An arginine in a loop stands out on our target, the general stress protein CsbD from a Betaproteobacteria bacterium. We started from an antibody Fv modelled against that loop and the neighbouring helices. Nothing was tested at the bench: all the structures and binding effects were computed.

The target: MEWHRIAGDWQHFKGNALRHWRRLTAEQVDAIAGKRAELASEIQQAYRLSSEQAEKQLTAWQQAQKERQPLK

The starting Fv: VH: EVQLQQSGAELVKPGSSVKISCKTSGDSFTDLFINWVKQSHGKSLEWIGNIDPEDGFTRYNQKFKGKATLTVDKSSSTAYIQLNSLTSEDSAVYYCARQKLPDESTLSRPMYYWGQGTTLTVSS VL: DIVMTQSPASLSASVGDTVTITCRASEFIYNYLTWYQQKQGGSPQLLVYAASNLADAVPSRFSGSGSGTQFSLKINRLQPEDFGTYYCQHTAFGLSAFGGGTKLEIK

In silico complex, binder last:
């Protein structure tokens, strides 16, 4: 999924991020406001990762995201 | 149904340590964070800290750093709090509680399920 | 640290009364405010989460309101089973703290 679609529906995708990176807080993810570089930075800090390692996780997570299901 | 069963009451001497257990059933052990709460007789609730049972990551109330250590054992679905260097001020009821993970509707993380409490008495 | 200031510390009321309990946070906590009821001899029980959402099976005579730093719990038409101690709690910033509690006693 392209990032602009994630950013455009950040209310939904911030919950997915919190379930995936359980060390992040709701306030951190909310303040990110769909900005990819800021999410990468928070992942790097919370998990003590290099920027390359955090980017790898974020890319994999981004590729795994699906559109919100509008109906059953 | 999620149930939290805590270990029994403890009577211990000052300067010792104690380990209180909280066994969960009814849900996946790793789905919910486990919190510990202290209540001294006639006093308010105090949050001690929480632990993520998936990877053991902990957060503590600064007041309890060095006093309390939170751990989990996935194989037995049990969380533990260890209290060190006990004094009479550590005498209280200790609760474990399961905190819901964030979902689509809310990022608030209420403590839905509570153990029955474990009374600790530190007596000289 | 975020301090939760709860008032009043105790309250005497009669069956049928309406009461309001307040909770103030020392910092902005959005709506990450929860209310619990604790009856004597029991564990705390969830009443209201996210400032205003009633937990399952909680009677509609309970209501929560507020956001940011100022929060209230209102109990309409008090029933005998409503007497006990009420606590507010924040869950902001990955941490938590409780208010001092409000003991609600029968007049």
């Amino acid at each position: 999924m392209e990032w602009h679609r994630i950013a455009g529906d950040w209310q939904h995708f911030k919950g997915n991020a919190l379930r995936h990176w359980r060390r992040l807080t709701a306030e951190q993810v909310d303040a990110i406001a769909g900005k990819r570089a800021e999410l990468a930075s928070e992942i790097q800090q919370a998990y003590r990762l290099s920027s390359e390692q955090a980017e790898k996780q974020l890319t994999a997570w981004q590729q795994a995201q699906k559109e919100r299901q509008p109906l059953k | 149904e999620v149930q939290l069963q805590q270990s029994g009451a403890e009577l211990v001497k000052p300067g010792s340590s104690v380990k209180i257990s909280c066994k969960t059933s009814g849900d996946s052990f790793t789905d919910l964070f486990i919190n510990w709460v202290k209540q001294s007789h006639g006093k308010s609730l105090e949050w001690i800290g929480n632990i993520d049972p998936e990877d053991g990551f902990t957060r503590y109330n600064q007041k309890f750093k060095g006093k309390a250590t939170l751990t989990v054992d996935k194989s037995s679905s049990t969380a533990y709090i260890q209290l060190n260097s006990l004094t009479s001020e550590d005498s209280a009821v200790y609760y474990c509680a399961r905190q819901k993970l964030p979902d689509e509707s809310t990022l608030s993380r209420p403590m839905y399920y509570w153990g029955q409490g474990t009374t600790l008495t530190v007596s000289s | 640290d975020i301090v939760m200031t709860q008032s009043p510390a105790s309250l005497s009321a009669s069956v049928g009364d309406t009461v309001t309990i307040t909770c103030r946070a020392s910092e902005f906590i959005y709506n990450y405010l929860t209310w619990y009821q604790q009856k004597q001899g029991g564990s705390p029980q969830l009443l209201v989460y996210a400032a205003s959402n009633l937990a399952d099976a909680v009677p509609s005579r309970f209501s929560g309101s507020g956001s940011g730093t100022q929060f209230s719990l209102k109990i309409n038409r008090l029933q005998p089973e409503d007497f006990g101690t009420y606590y507010c709690q924040h869950t902001a910033f990955g941490l938590s703290a409780f208010g001092g509690g409000t003991k609600l006693e029968i007049k």

Numbering runs sequentially along each chain, and residues without a VH or VL label belong to the target. That arginine, Arg22, lay against VH Phe33 and formed salt bridges with VH Asp52 and VH Glu54. Its neighbour Arg23 paired with VH Asp55, while VL met Ala26 and Glu27. Each design was built on the best one so far, which I'll call the reference.

With VH aspartate 52 to asparagine, VH aspartate 103 to serine, VL tyrosine 32 to tryptophan and VL threonine 91 to serine, predicted association deteriorated sharply. No reliable pose emerged. Asparagine lacks the charge that paired with Arg22, a plausible cost, though the four edits could not be separated.

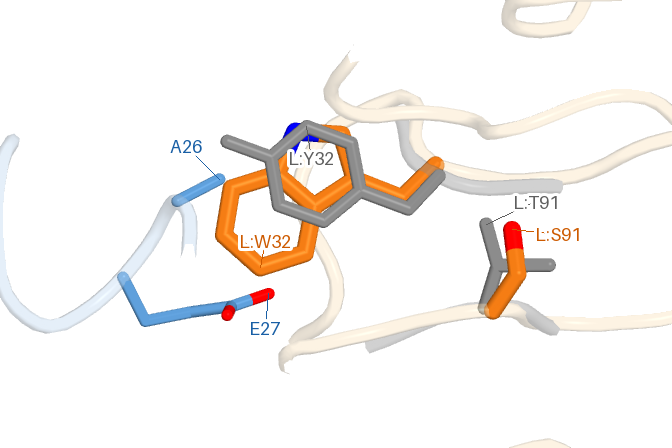
VL tyrosine 32 to tryptophan and threonine 91 to serine, overlaid on the earlier pose near Ala26 and Glu27, with old side chains gray, new ones orange and target residues blue. Dashes in these pictures mark polar contacts in a single prediction; the discussion ignores those that don't recur across predictions.

VH leucine 107 to alanine with VL phenylalanine 93 to serine was predicted to benefit binding, and became the reference. The leucine had covered Lys14, Leu18 and Ala26; alanine kept only Lys14, and serine largely let go of Glu27. But VH Arg109 now lay against Leu18 and hydrogen-bonded to the backbones of Leu18 and Arg22. Perhaps smaller side chains let it settle in.

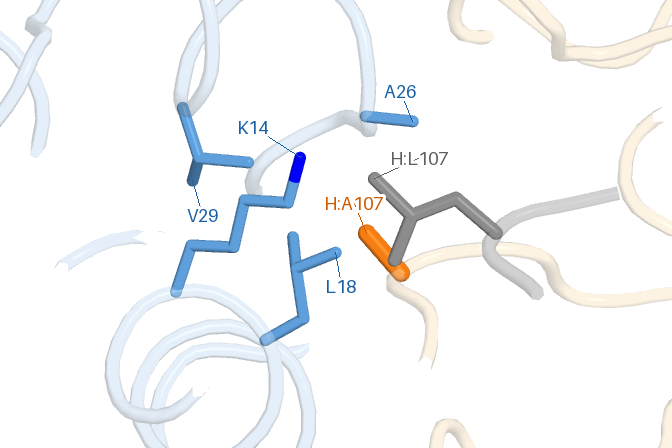
VH leucine 107 to alanine, with Lys14, Leu18, Ala26 and Val29.

The effect of four VH edits, aspartate 31 to tyrosine, phenylalanine 33 to tyrosine, leucine 101 to tryptophan and threonine 106 to tryptophan, was that predicted binding got much weaker. The old residues had lain near Arg22, Arg19 and Gly15; the new complex could not be placed with confidence. So much added bulk may have crowded the site.

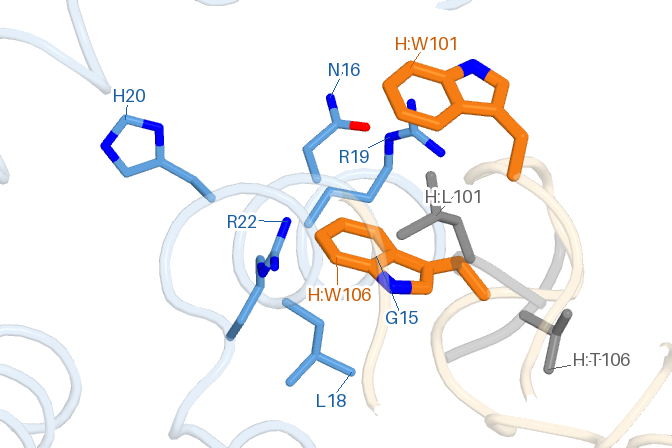
VH threonine 106 and leucine 101, each to tryptophan, overlaid on the earlier pose beside Gly15, Leu18, Arg19 and Arg22.

For VH aspartate 52 to tryptophan with VH glutamate 104 to aspartate, the computed verdict was a large loss. The pose became uncertain. The glutamate had rested on His12, and once again the acid facing Arg22 was gone, suggesting that this salt bridge mattered.

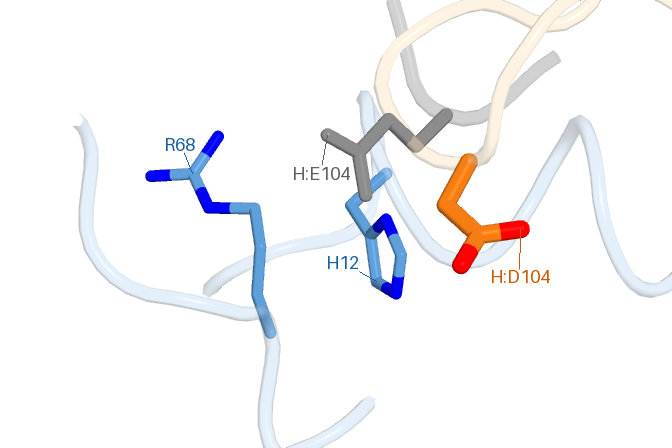
VH glutamate 104 to aspartate, overlaid on the earlier pose with His12 and Arg68.

The design with VH aspartate 31 to glutamate and VL glycine 94 to aspartate was expected to bind far less avidly. VH Asp31 had made a backbone hydrogen bond with Arg22, which glutamate only grazed. VL position 94 stayed marginal to Thr25, though replacing glycine may have strained its loop.

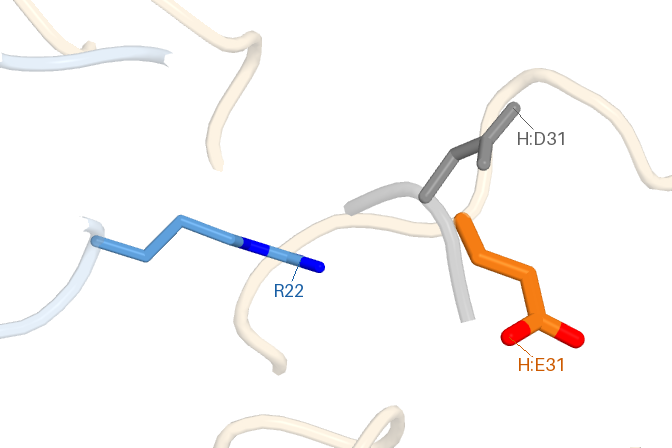
VH aspartate 31 to glutamate, beside Arg22.

With VH phenylalanine 33 to tryptophan and VH leucine 101 to isoleucine, modelled association fell steeply. Isoleucine still met Arg19, but the larger ring hardly reached Arg22, and VH Pro102 lost both Leu18 and its backbone hydrogen bond with Arg19. Even conservative edits apparently disturbed the fit.

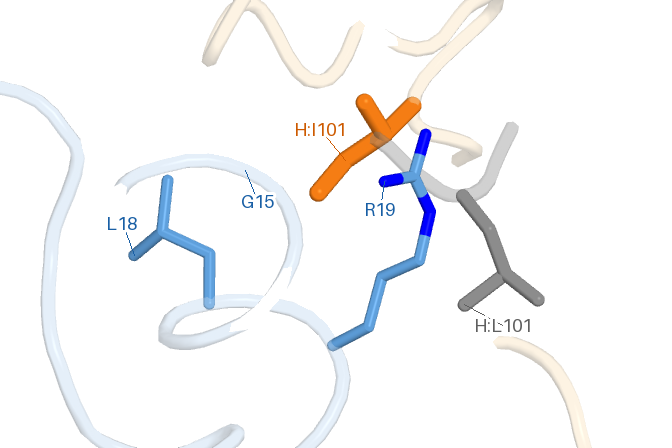
VH leucine 101 to isoleucine, with Gly15, Leu18 and Arg19.

VH glutamate 54 to arginine with VH leucine 101 to arginine was predicted to be very detrimental to binding. A salt bridge to Arg22 and packing on Arg19 gave way to an unresolved complex. Both edits put positive charge beside a target arginine, so repulsion was a reasonable suspect.

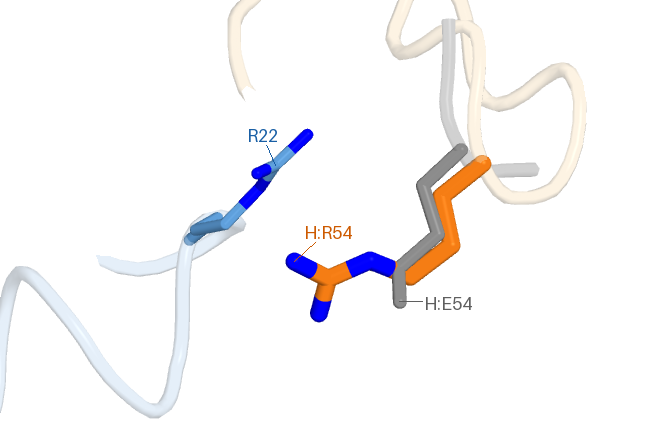
VH glutamate 54 to arginine, beside Arg22.

The effect of VL tyrosine 30 to asparagine with VL alanine 92 to tyrosine was that predicted binding got stronger, and this became the reference. Asparagine hydrogen-bonded to Asp30, where the ring had merely rested. The new tyrosine kept the backbone-to-backbone bond with Glu27 and added packing against it. Those gains seemingly outweighed VH Pro102 leaving Leu18 and VH Arg109 releasing Arg22.

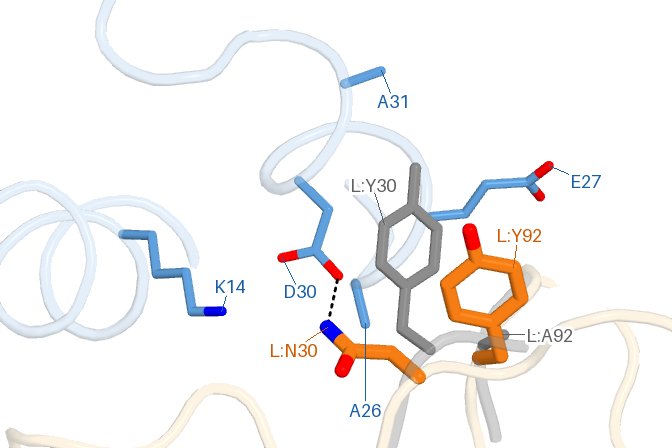
VL alanine 92 to tyrosine and tyrosine 30 to asparagine, with Lys14, Ala26, Glu27 and Asp30.

For VH aspartate 31 to glutamate, VH phenylalanine 57 to arginine, VH glutamate 104 to lysine and VL tyrosine 92 to isoleucine, the prediction was a heavy loss. No dependable pose remained. The edits removed rings from Arg23 and Glu27 and added positive charge near a basic surface; either could have hurt.

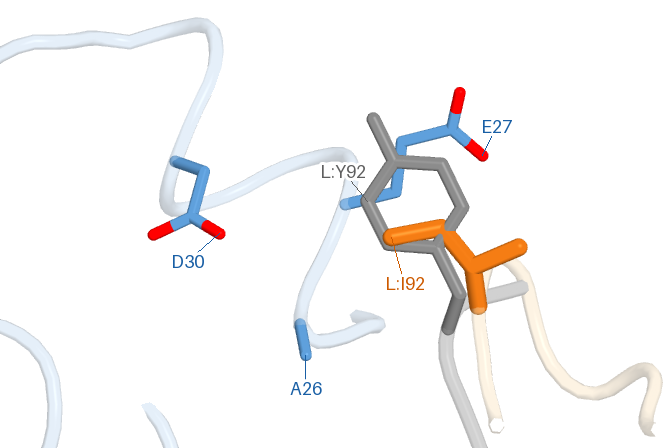
VL tyrosine 92 to isoleucine, with Ala26, Glu27 and Asp30.

The design with VH aspartate 31 to leucine, VH phenylalanine 57 to tyrosine, VH alanine 107 to proline and VL serine 93 to glutamate was expected to bind much less tightly. Its placement was unclear. Proline might have distorted the loop by Lys14, or glutamate repelled Glu27, and the aspartate by Arg22 was gone too.

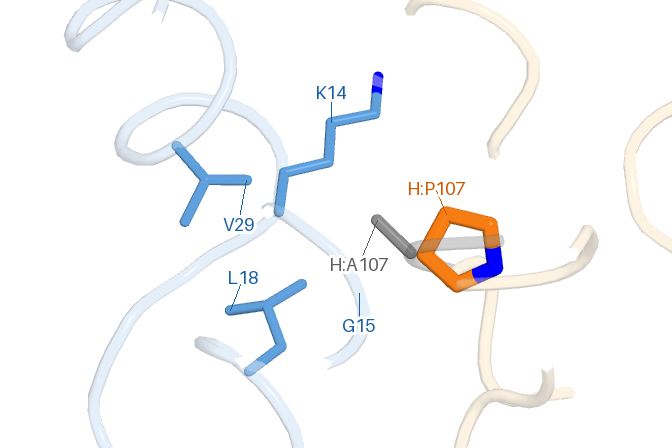
VH alanine 107 to proline, overlaid on the earlier pose with Lys14, Gly15, Leu18 and Val29.

With VH phenylalanine 29 to serine, threonine 30 to lysine, phenylalanine 57 to tyrosine and tyrosine 112 to alanine, predicted association improved, giving a new reference. VH Tyr57 lay on Arg23 as phenylalanine had. The other three new residues made no lasting contact, and VH position 30 gave up its backbone bond with Arg22. Yet VH Leu32 gained packing on Arg22, VH Pro102 on Arg19, and VH Arg109 regained Arg22's backbone. The benefit may have been indirect, through loop shape.

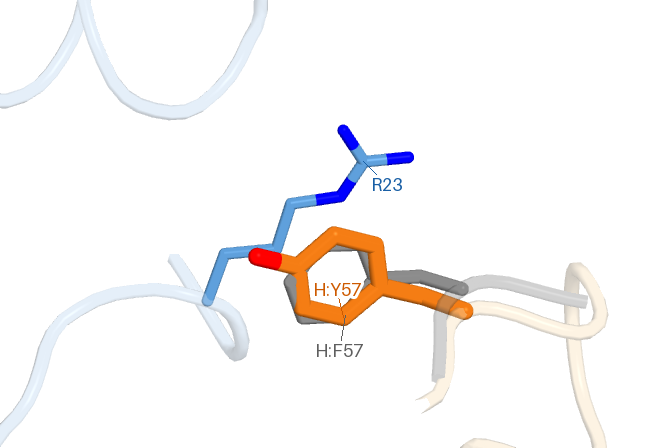
VH phenylalanine 57 to tyrosine, beside Arg23.

VH leucine 32 to threonine, VH proline 53 to alanine, VH arginine 109 to tyrosine and VL asparagine 30 to glycine were together expected to be very damaging to binding. The model found no convincing arrangement. VH Arg109 had bonded to the backbones of Leu18, Arg22 and Leu24, a network tyrosine could hardly reproduce, though contacts with Arg22 and Asp30 were also at stake in the other edits.

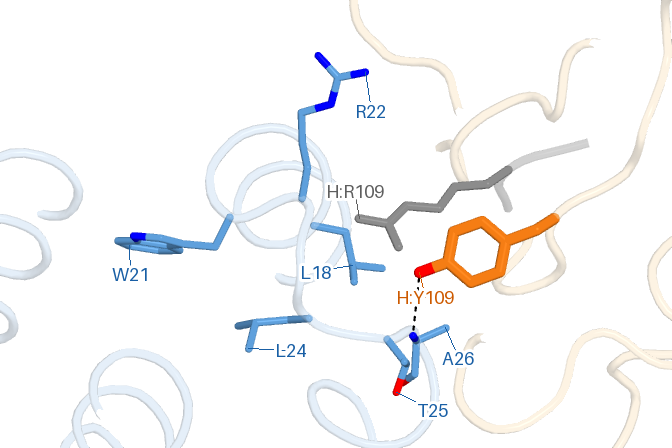
VH arginine 109 to tyrosine, with Leu18, Trp21, Arg22, Leu24, Thr25 and Ala26.

The effect of VH phenylalanine 33 to isoleucine with VH aspartate 55 to glutamine was that modelled binding got far weaker. Isoleucine still touched Arg22, but VH Leu32 no longer did. The salt bridge to Arg23 became a hydrogen bond from a neutral amide, presumably a poorer partner.

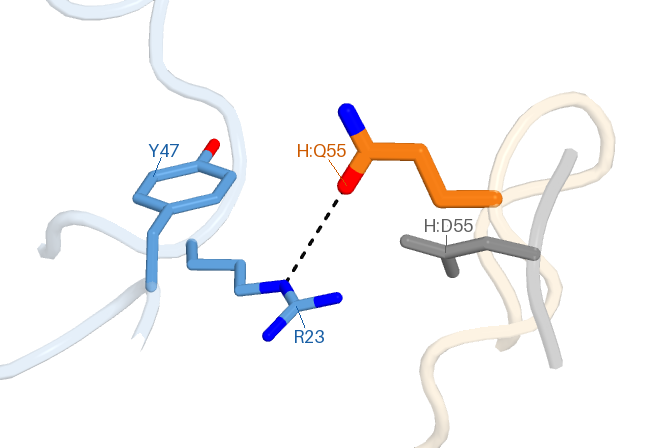
VH aspartate 55 to glutamine, with Arg23 and Tyr47.

For VH tyrosine 57 to asparagine with VL tyrosine 32 to phenylalanine, the computed verdict was a large loss. Asparagine still lay against Arg23. Phenylalanine kept Ala26 but lost the packing on Asp30 and the hydrogen bonds to Lys14 and Asp30, which pointed to the missing hydroxyl.

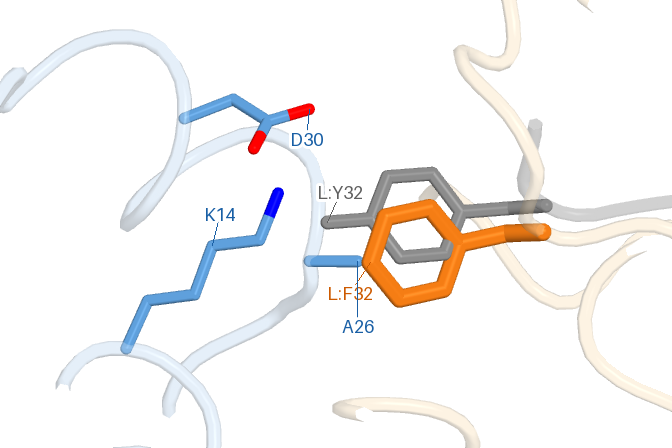
VL tyrosine 32 to phenylalanine, with Lys14, Ala26 and Asp30.

The design with VH proline 102 to phenylalanine and VH alanine 107 to leucine was expected to bind far less avidly. Proline had nestled against Leu18 and Arg19, with a backbone bond to the latter; phenylalanine held neither. Leucine's added contact with Leu18 and a new salt bridge from VH Glu104 to Arg19 apparently could not compensate.

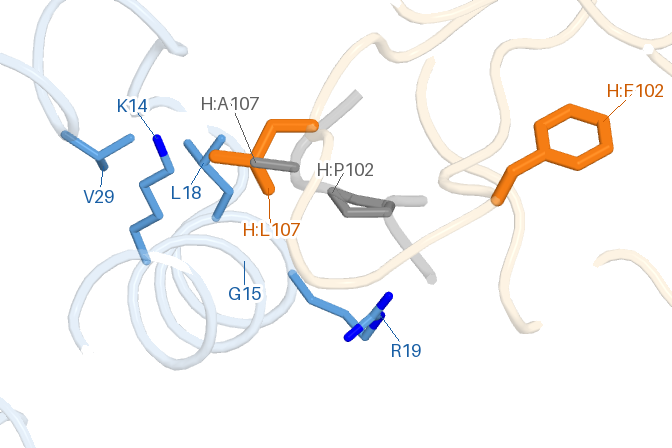
VH alanine 107 to leucine and proline 102 to phenylalanine, with Lys14, Gly15, Leu18, Arg19 and Val29.

The best design was therefore the reference carrying VH Ser29, Lys30, Tyr57, Ala107 and Ala112, with VL Asn30, Tyr92 and Ser93. It was predicted to bind far better than the start, with a confidently modelled interface.

Its sequence: VH: EVQLQQSGAELVKPGSSVKISCKTSGDSSKDLFINWVKQSHGKSLEWIGNIDPEDGYTRYNQKFKGKATLTVDKSSSTAYIQLNSLTSEDSAVYYCARQKLPDESTASRPMAYWGQGTTLTVSS VL: DIVMTQSPASLSASVGDTVTITCRASEFINNYLTWYQQKQGGSPQLLVYAASNLADAVPSRFSGSGSGTQFSLKINRLQPEDFGTYYCQHTYSGLSAFGGGTKLEIK

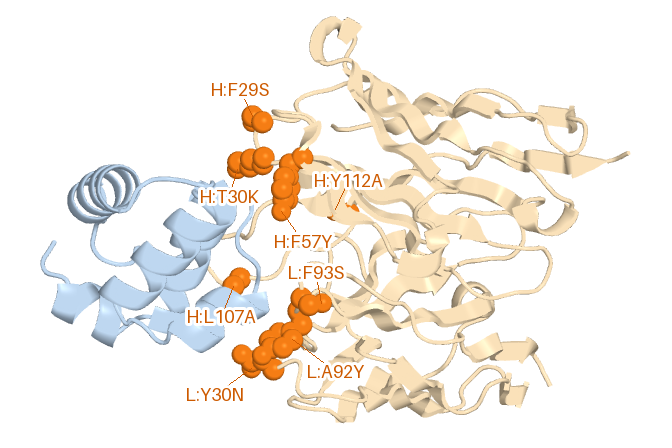
The final complex, with the target pale blue, the binder pale orange and side chains that differ from the start as orange spheres.

So what did this target want? Edits always came in groups, so single positions remained inferences. The predictions favored acids at VH 52 and 55 for Arg22 and Arg23, flanked by phenylalanine at VH 33 and an aromatic ring at VH 57. They favored VH Leu101 and Pro102 against Arg19, a small residue at VH 107, and VH Arg109 bonding to the target's backbone. In VL, they favored hydrogen-bonding side chains, Asn30 and Tyr32, toward the target's Asp30 and Lys14, with VL Tyr92 lying over Ala26 and Glu27. They argued against neutralizing those acids, adding positive charge opposite the arginines, replacing VH Asp31, and putting bulky rings beside Leu18 and Arg19.